Interviewer: The target is frataxin from Pleistophoridae: MLQKIADQRSYLTAAHNTLTALEKKLDNDYGEIEHNNNVIEYTVDGVGRYVVSRQPSVMELWVSSPITGPSKFGMVEKKFVEKKNGMEIMKYFEMEMERIKRMLGNR

The starting binder is a nanobody: QVQLQESGGGLVQAGGSLRLSCAVSGISASDLITYWYRQAPGKQRELVAIITILLLTKYADSAKGRFTISRDNTKNTVYLQMDNLKPEDTAVYYCNAENTYGSYWGQGTQVTVSS

Where do they meet?

Designer: At a target surface comprising helix residues Y92, M95, R99, R102 and M103, strand residues V47 and E82, and loop residues G46, S65 to G69, K84, N85 and M87. Numbering is sequential along each chain, rather than by an antibody scheme. All structures and binding effects here are computed, not observed. Each candidate is compared with the parent, the best design so far.

Interviewer: In the binder's CDR1, Y35 packs and hydrogen-bonds with target R102; in CDR2, T52 touches target I67 and M103. Characterise the effect of Y35H/T52I.

Designer: Unfavourable: predicted binding suffers. No reliable pose emerges, so I can only suggest that histidine lacks reach or isoleucine needs too much room.

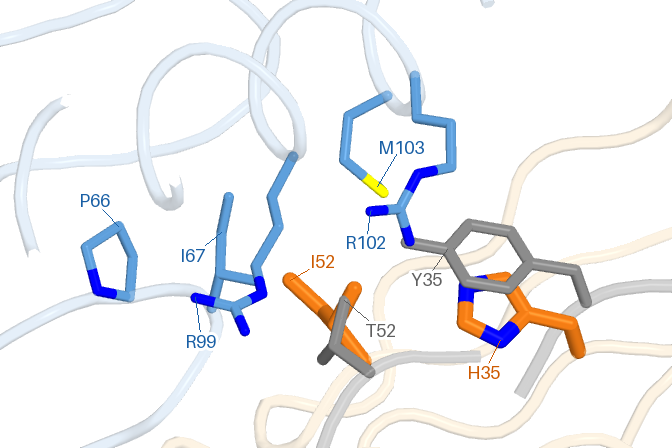
Y35H/T52I near target I67, R102 and M103, with old side chains gray, new ones orange and target residues blue. Throughout, dashed lines are the polar contacts of just the one model drawn; the description keeps to bonds found in a majority of the models.

Interviewer: In CDR3, E98 forms salt bridges with target R99 and R102, and T100 touches target M87. Does E98T/T100I still hold on as well?

Designer: No, far less well in the prediction, and its placement is uncertain. Removing the negative charge beside those arginines probably contributes.

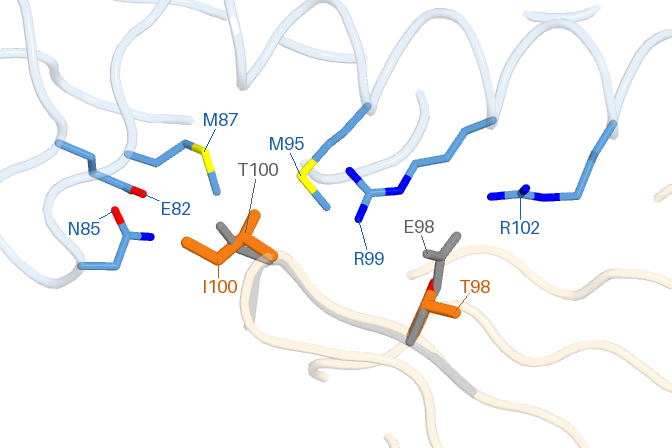
E98T/T100I laid onto the parent's pose, near target M87, R99 and R102.

Interviewer: CDR2's L56 rests against target V47 and M103. Does L56G/E98G, which also replaces that glutamate, cost us anything?

Designer: Yes, much predicted binding is lost, with no dependable pose. Glycines can supply neither hydrophobic packing nor charge pairing, and either loss could matter.

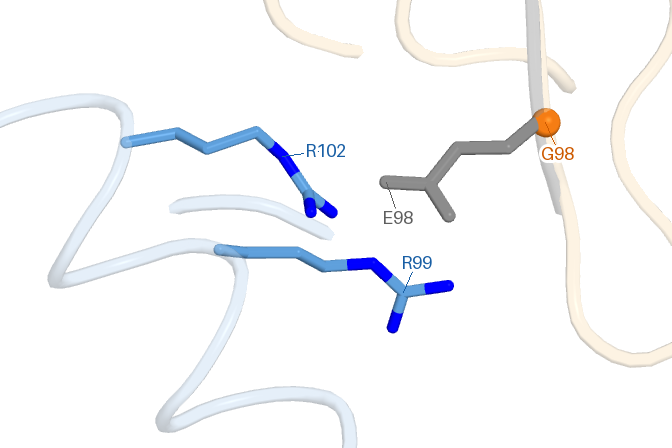
E98G laid onto the parent's pose, near target R99 and R102.

Interviewer: How would you describe T52V/T100N, which changes the contacts with target I67 and M103, and with M87?

Designer: Strongly positive for predicted binding; this becomes the parent. V52 keeps its partners, presenting a methyl in place of a hydroxyl. N100 still touches M87 and adds a hydrogen bond to target R99. Both plausibly help, though neither is tested alone.

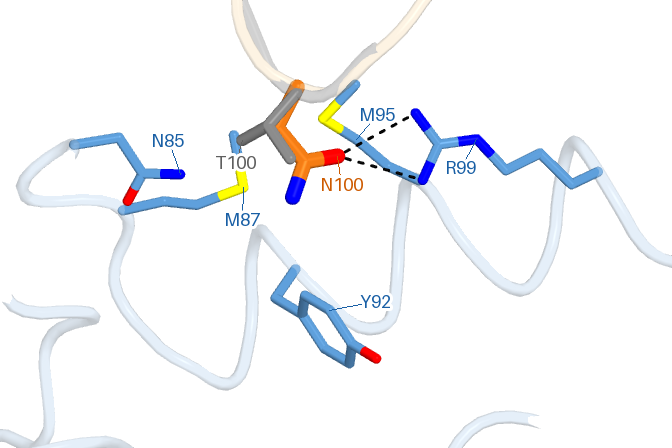
T100N near target N85, M87 and R99.

Interviewer: Characterise Y35D/L56R, replacing the tyrosine on target R102 and the leucine on target V47 and M103.

Designer: Very unfavourable, as modelled. D35 makes a salt bridge with R102, while R56 keeps the packing and hydrogen-bonds to V47's backbone. These bonds apparently cannot offset losing the ring and putting charge against a hydrophobic patch.

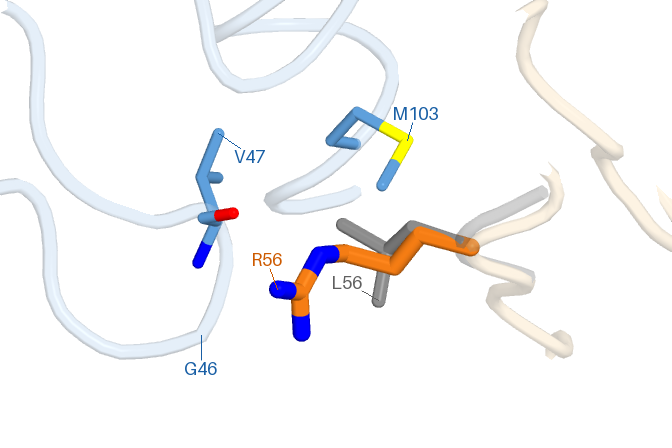
L56R near target G46, V47 and M103.

Interviewer: Binder L55 in CDR2 and S103 in CDR3 have no lasting target contacts. Does L55G/S103N hold on as well?

Designer: Yes, and predicted binding even improves, so both replacements carry forward. Neither new residue makes steady contact, leaving the gain unexplained by the interface.

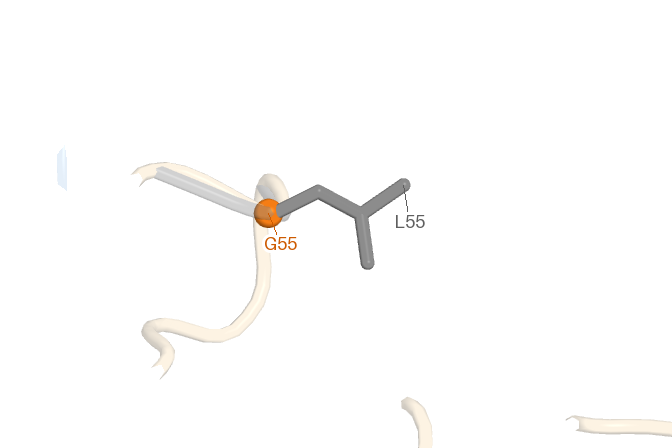
L55G, with no target residue close enough to draw.

Interviewer: CDR3's Y101 lies against target K84 and N85, and Y35 against target R102. Does Y35F/Y101K cost anything?

Designer: Yes, a large predicted loss. F35 packs without the hydrogen bond, binder I50 leaves R102, and K101 only grazes K84, perhaps repelled by its like charge. A new backbone hydrogen bond between binder N99 and target R99 does not compensate.

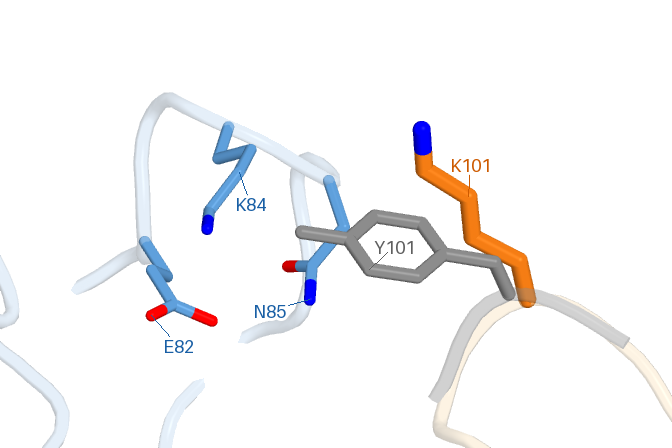
Y101K near target E82, K84 and N85.

Interviewer: CDR3's N99 just brushes target M95 and R99, while L56 covers target V47 and M103. How would you describe L56P/N99R?

Designer: Very negative, the model suggests. P56 loses its contacts, and the new arginine only skims target T68 and R99. Binder L54 loses a backbone hydrogen bond to target I67; N100 abandons target M87 and R99 for N85, while Y101 picks up M87. Both loops seem disturbed.

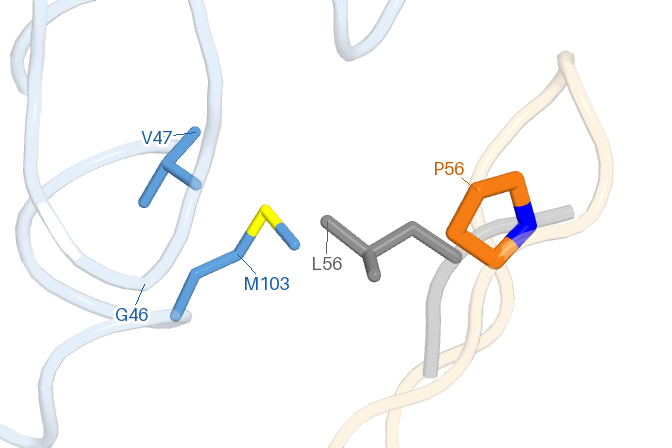
L56P near target G46, V47 and M103.

Interviewer: Characterise L56P/Y101W, changing that leucine along with the tyrosine on target K84 and N85.

Designer: Unfavourable: computed binding drops. P56 again makes no steady contact, and W101 retains only N85. Leaving the hydrophobic patch uncovered is a likely contributor.

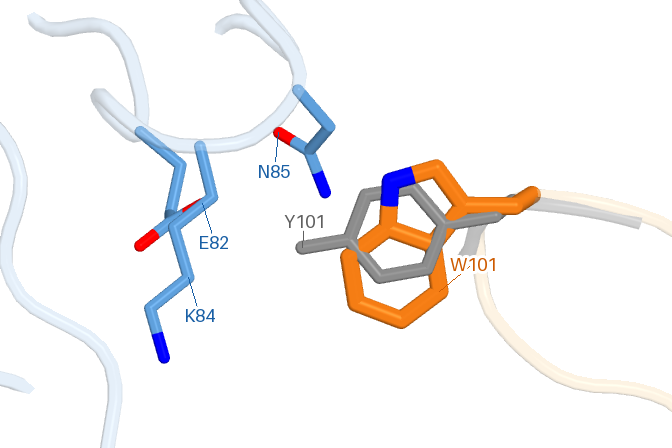
Y101W near target E82, K84 and N85.

Interviewer: V52 touches target I67 and M103. CDR2's K58 packs against target G46 and M103 and hydrogen-bonds to G46's backbone. Does V52F/K58M hold on as well?

Designer: No, predicted binding is far weaker, without a trustworthy pose. Phenylalanine may be too bulky, and methionine cannot donate lysine's hydrogen bond.

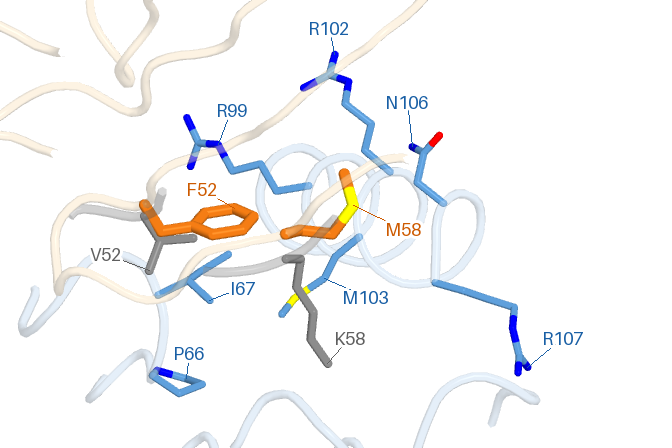
V52F/K58M near target I67, R102 and M103.

Interviewer: CDR1's I33 touches target I67 and R99, close to Y35 on target R102. Does I33L/Y35W cost anything?

Designer: Yes, some predicted binding is lost. L33 keeps its partners and W35 packs against both arginines, but the hydrogen bond and binder I50's contact with R102 disappear. A larger ring seems a poor substitute for the hydroxyl.

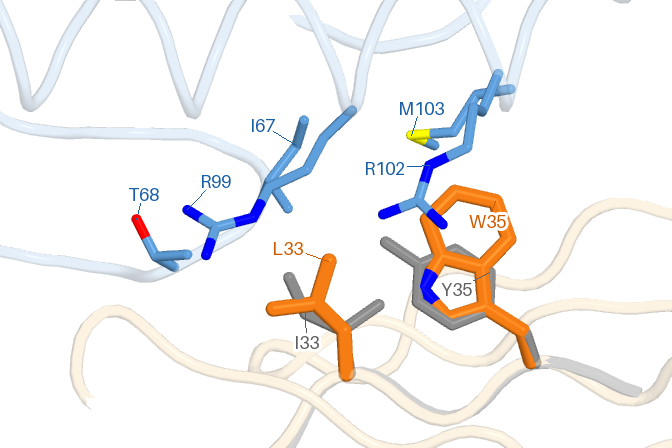
I33L/Y35W near target I67, R99 and R102.

Interviewer: In CDR2, L54 touches target P66 and G69 and bonds backbone to backbone with I67; T57 has no steady partner. How would you describe L54M/T57I?

Designer: Positive in the prediction, making this the parent. M54 keeps the backbone bond and packs along target P66 through G69, while I57 stays uninvolved. Flexible methionine may follow that loop better, although an indirect contribution from I57 is possible.

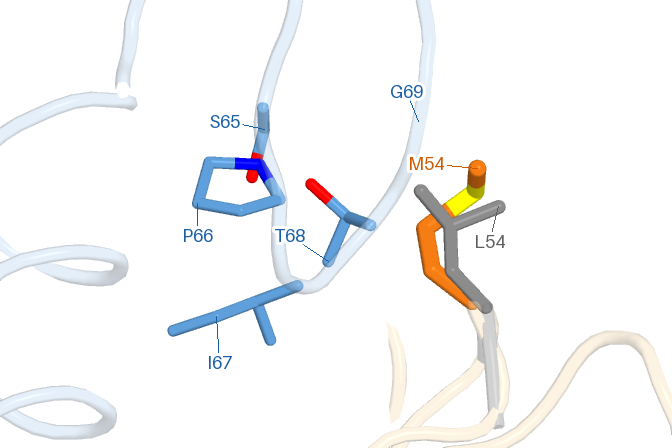
L54M beside target S65 through G69.

Interviewer: Characterise N99L/Y101A, replacing the light contact with target M95 and R99 and the ring on target K84 and N85.

Designer: Unfavourable: modelled binding suffers. L99 has no steady partner, and A101 moves to M95. Binder N100 gives up target M87 and its original bond to R99, instead bonding to N85 and, through backbone, to R99. This rearranged CDR3 probably fits less well.

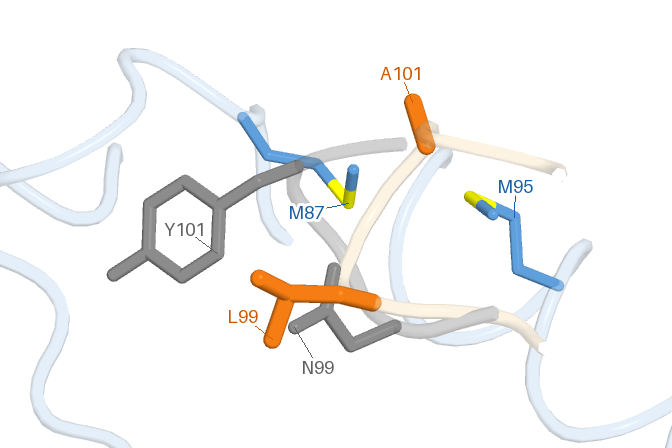
N99L/Y101A near target M87 and M95, with the old binder laid onto the new pose.

Interviewer: N100 engages target M87 and R99, and V52 sits against target I67 and M103. Does V52L/N100I hold on as well?

Designer: No, far less well by prediction, and no convincing pose appears. Isoleucine cannot make the side-chain hydrogen bond, and leucine may crowd position 52.

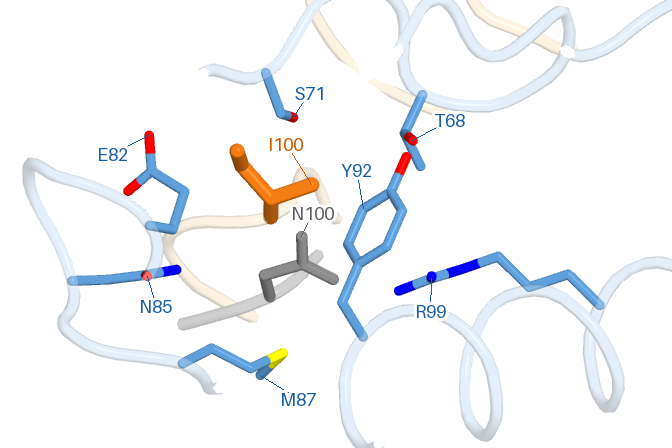
N100I near target N85, M87 and R99.

Interviewer: Does V52T/M54A cost anything, given valine's contacts with target I67 and M103 and methionine's along P66 to G69?

Designer: Yes, predicted binding falls. T52 keeps its partners and binder I33 gains target T68, but A54 retains only its packing and backbone bond with I67. Reduced coverage of the loop is the likelier cause.

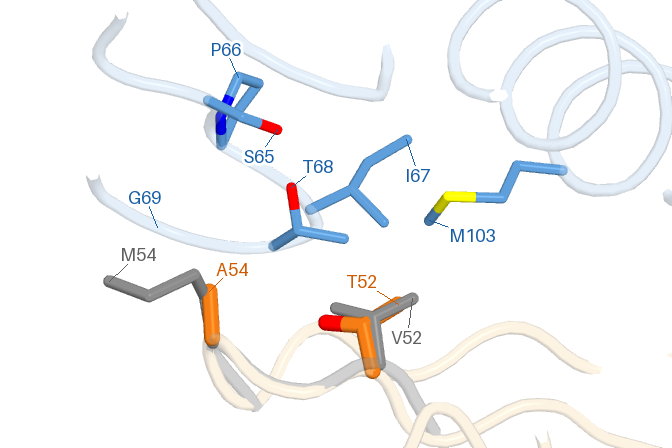
V52T/M54A near target P66 through G69 and M103.

Interviewer: How would you describe Y35F/Y101F, removing the hydroxyls from the rings on target R102 and on K84 and N85?

Designer: Negative, according to the model. Both rings keep their packing, but position 35's hydrogen bond goes, as does binder I50's contact with R102. That points toward Y35's hydroxyl mattering.

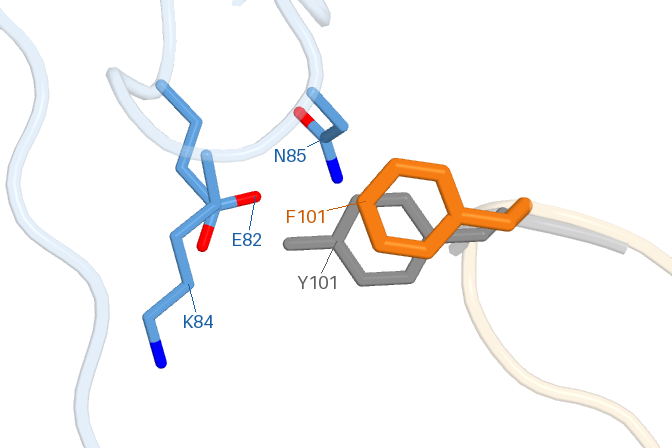
Y101F near target E82, K84 and N85.

Interviewer: Characterise Y35G/E98Q, which changes two partners of target R102, the glutamate also pairing with target R99.

Designer: Very unfavourable for predicted binding. G35 loses contact and Q98 scarcely reaches the arginines. Binder K58 also loses its bond to target G46, although N100 gains target M95. The arginines probably need the ring, the charge or both.

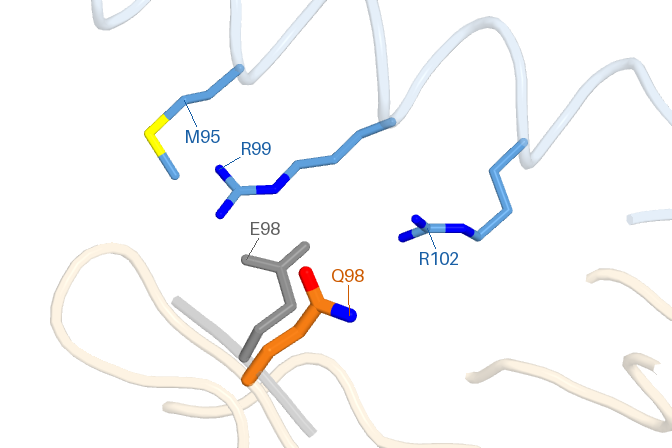
E98Q near target M95, R99 and R102.

Interviewer: Does V52T/Y101N hold on as well, with valine replaced against target I67 and M103, and tyrosine against K84 and N85?

Designer: Yes, about as well in the prediction, so the parent stays. T52 keeps its contacts, while N101 merely brushes N85. Unless the effects cancel, position 101 needs no ring and position 52 accepts threonine, hinting that T100N drove the earlier gain.

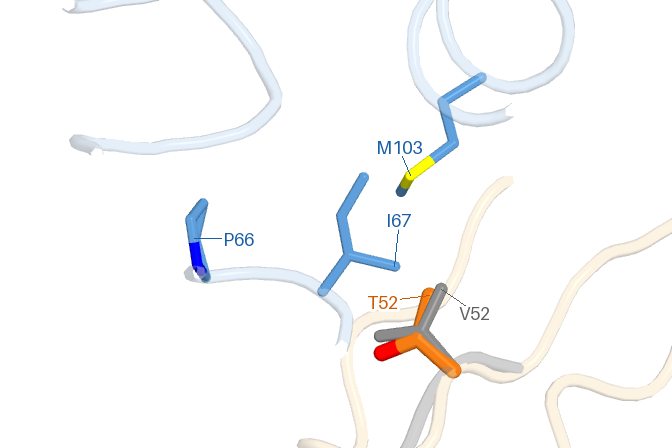
V52T near target P66, I67 and M103.

Interviewer: Which design comes out best?

Designer: The one carrying T52V/L54M/L55G/T57I/T100N/S103N, with a confident modelled interface and far better predicted binding than the start: QVQLQESGGGLVQAGGSLRLSCAVSGISASDLITYWYRQAPGKQRELVAIIVIMGLIKYADSAKGRFTISRDNTKNTVYLQMDNLKPEDTAVYYCNAENNYGNYWGQGTQVTVSS

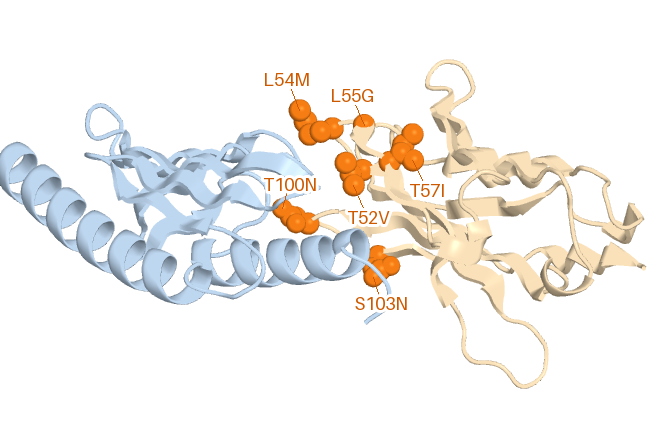
The final complex, with the target pale blue, the binder pale orange and side chains that differ from the start as orange spheres.

Interviewer: What does this target want from a binder?

Designer: The predictions favor meeting target R99 and R102 with a negative charge at binder 98, tyrosine's ring and hydroxyl at 35, and asparagine's hydrogen-bonding amide at 100. Binder I33, I50 and framework L47 add packing around those arginines.

Against target I67 and M103, they favor a small branched side chain at binder 52, valine or threonine. Along the target's P66 to G69 loop, they favor methionine at 54, with backbone bonds from binder 53 and 54 to I67. Leucine suits 56, covering target V47 and M103, and lysine at 58 reaches target G46's backbone. Position 101 appears more tolerant.

They argue against extra bulk at 52, neutralising 98, replacing Y35, isoleucine at 100, and glycine, proline or arginine at 56. Because the replacements come in pairs, each of these preferences remains an inference.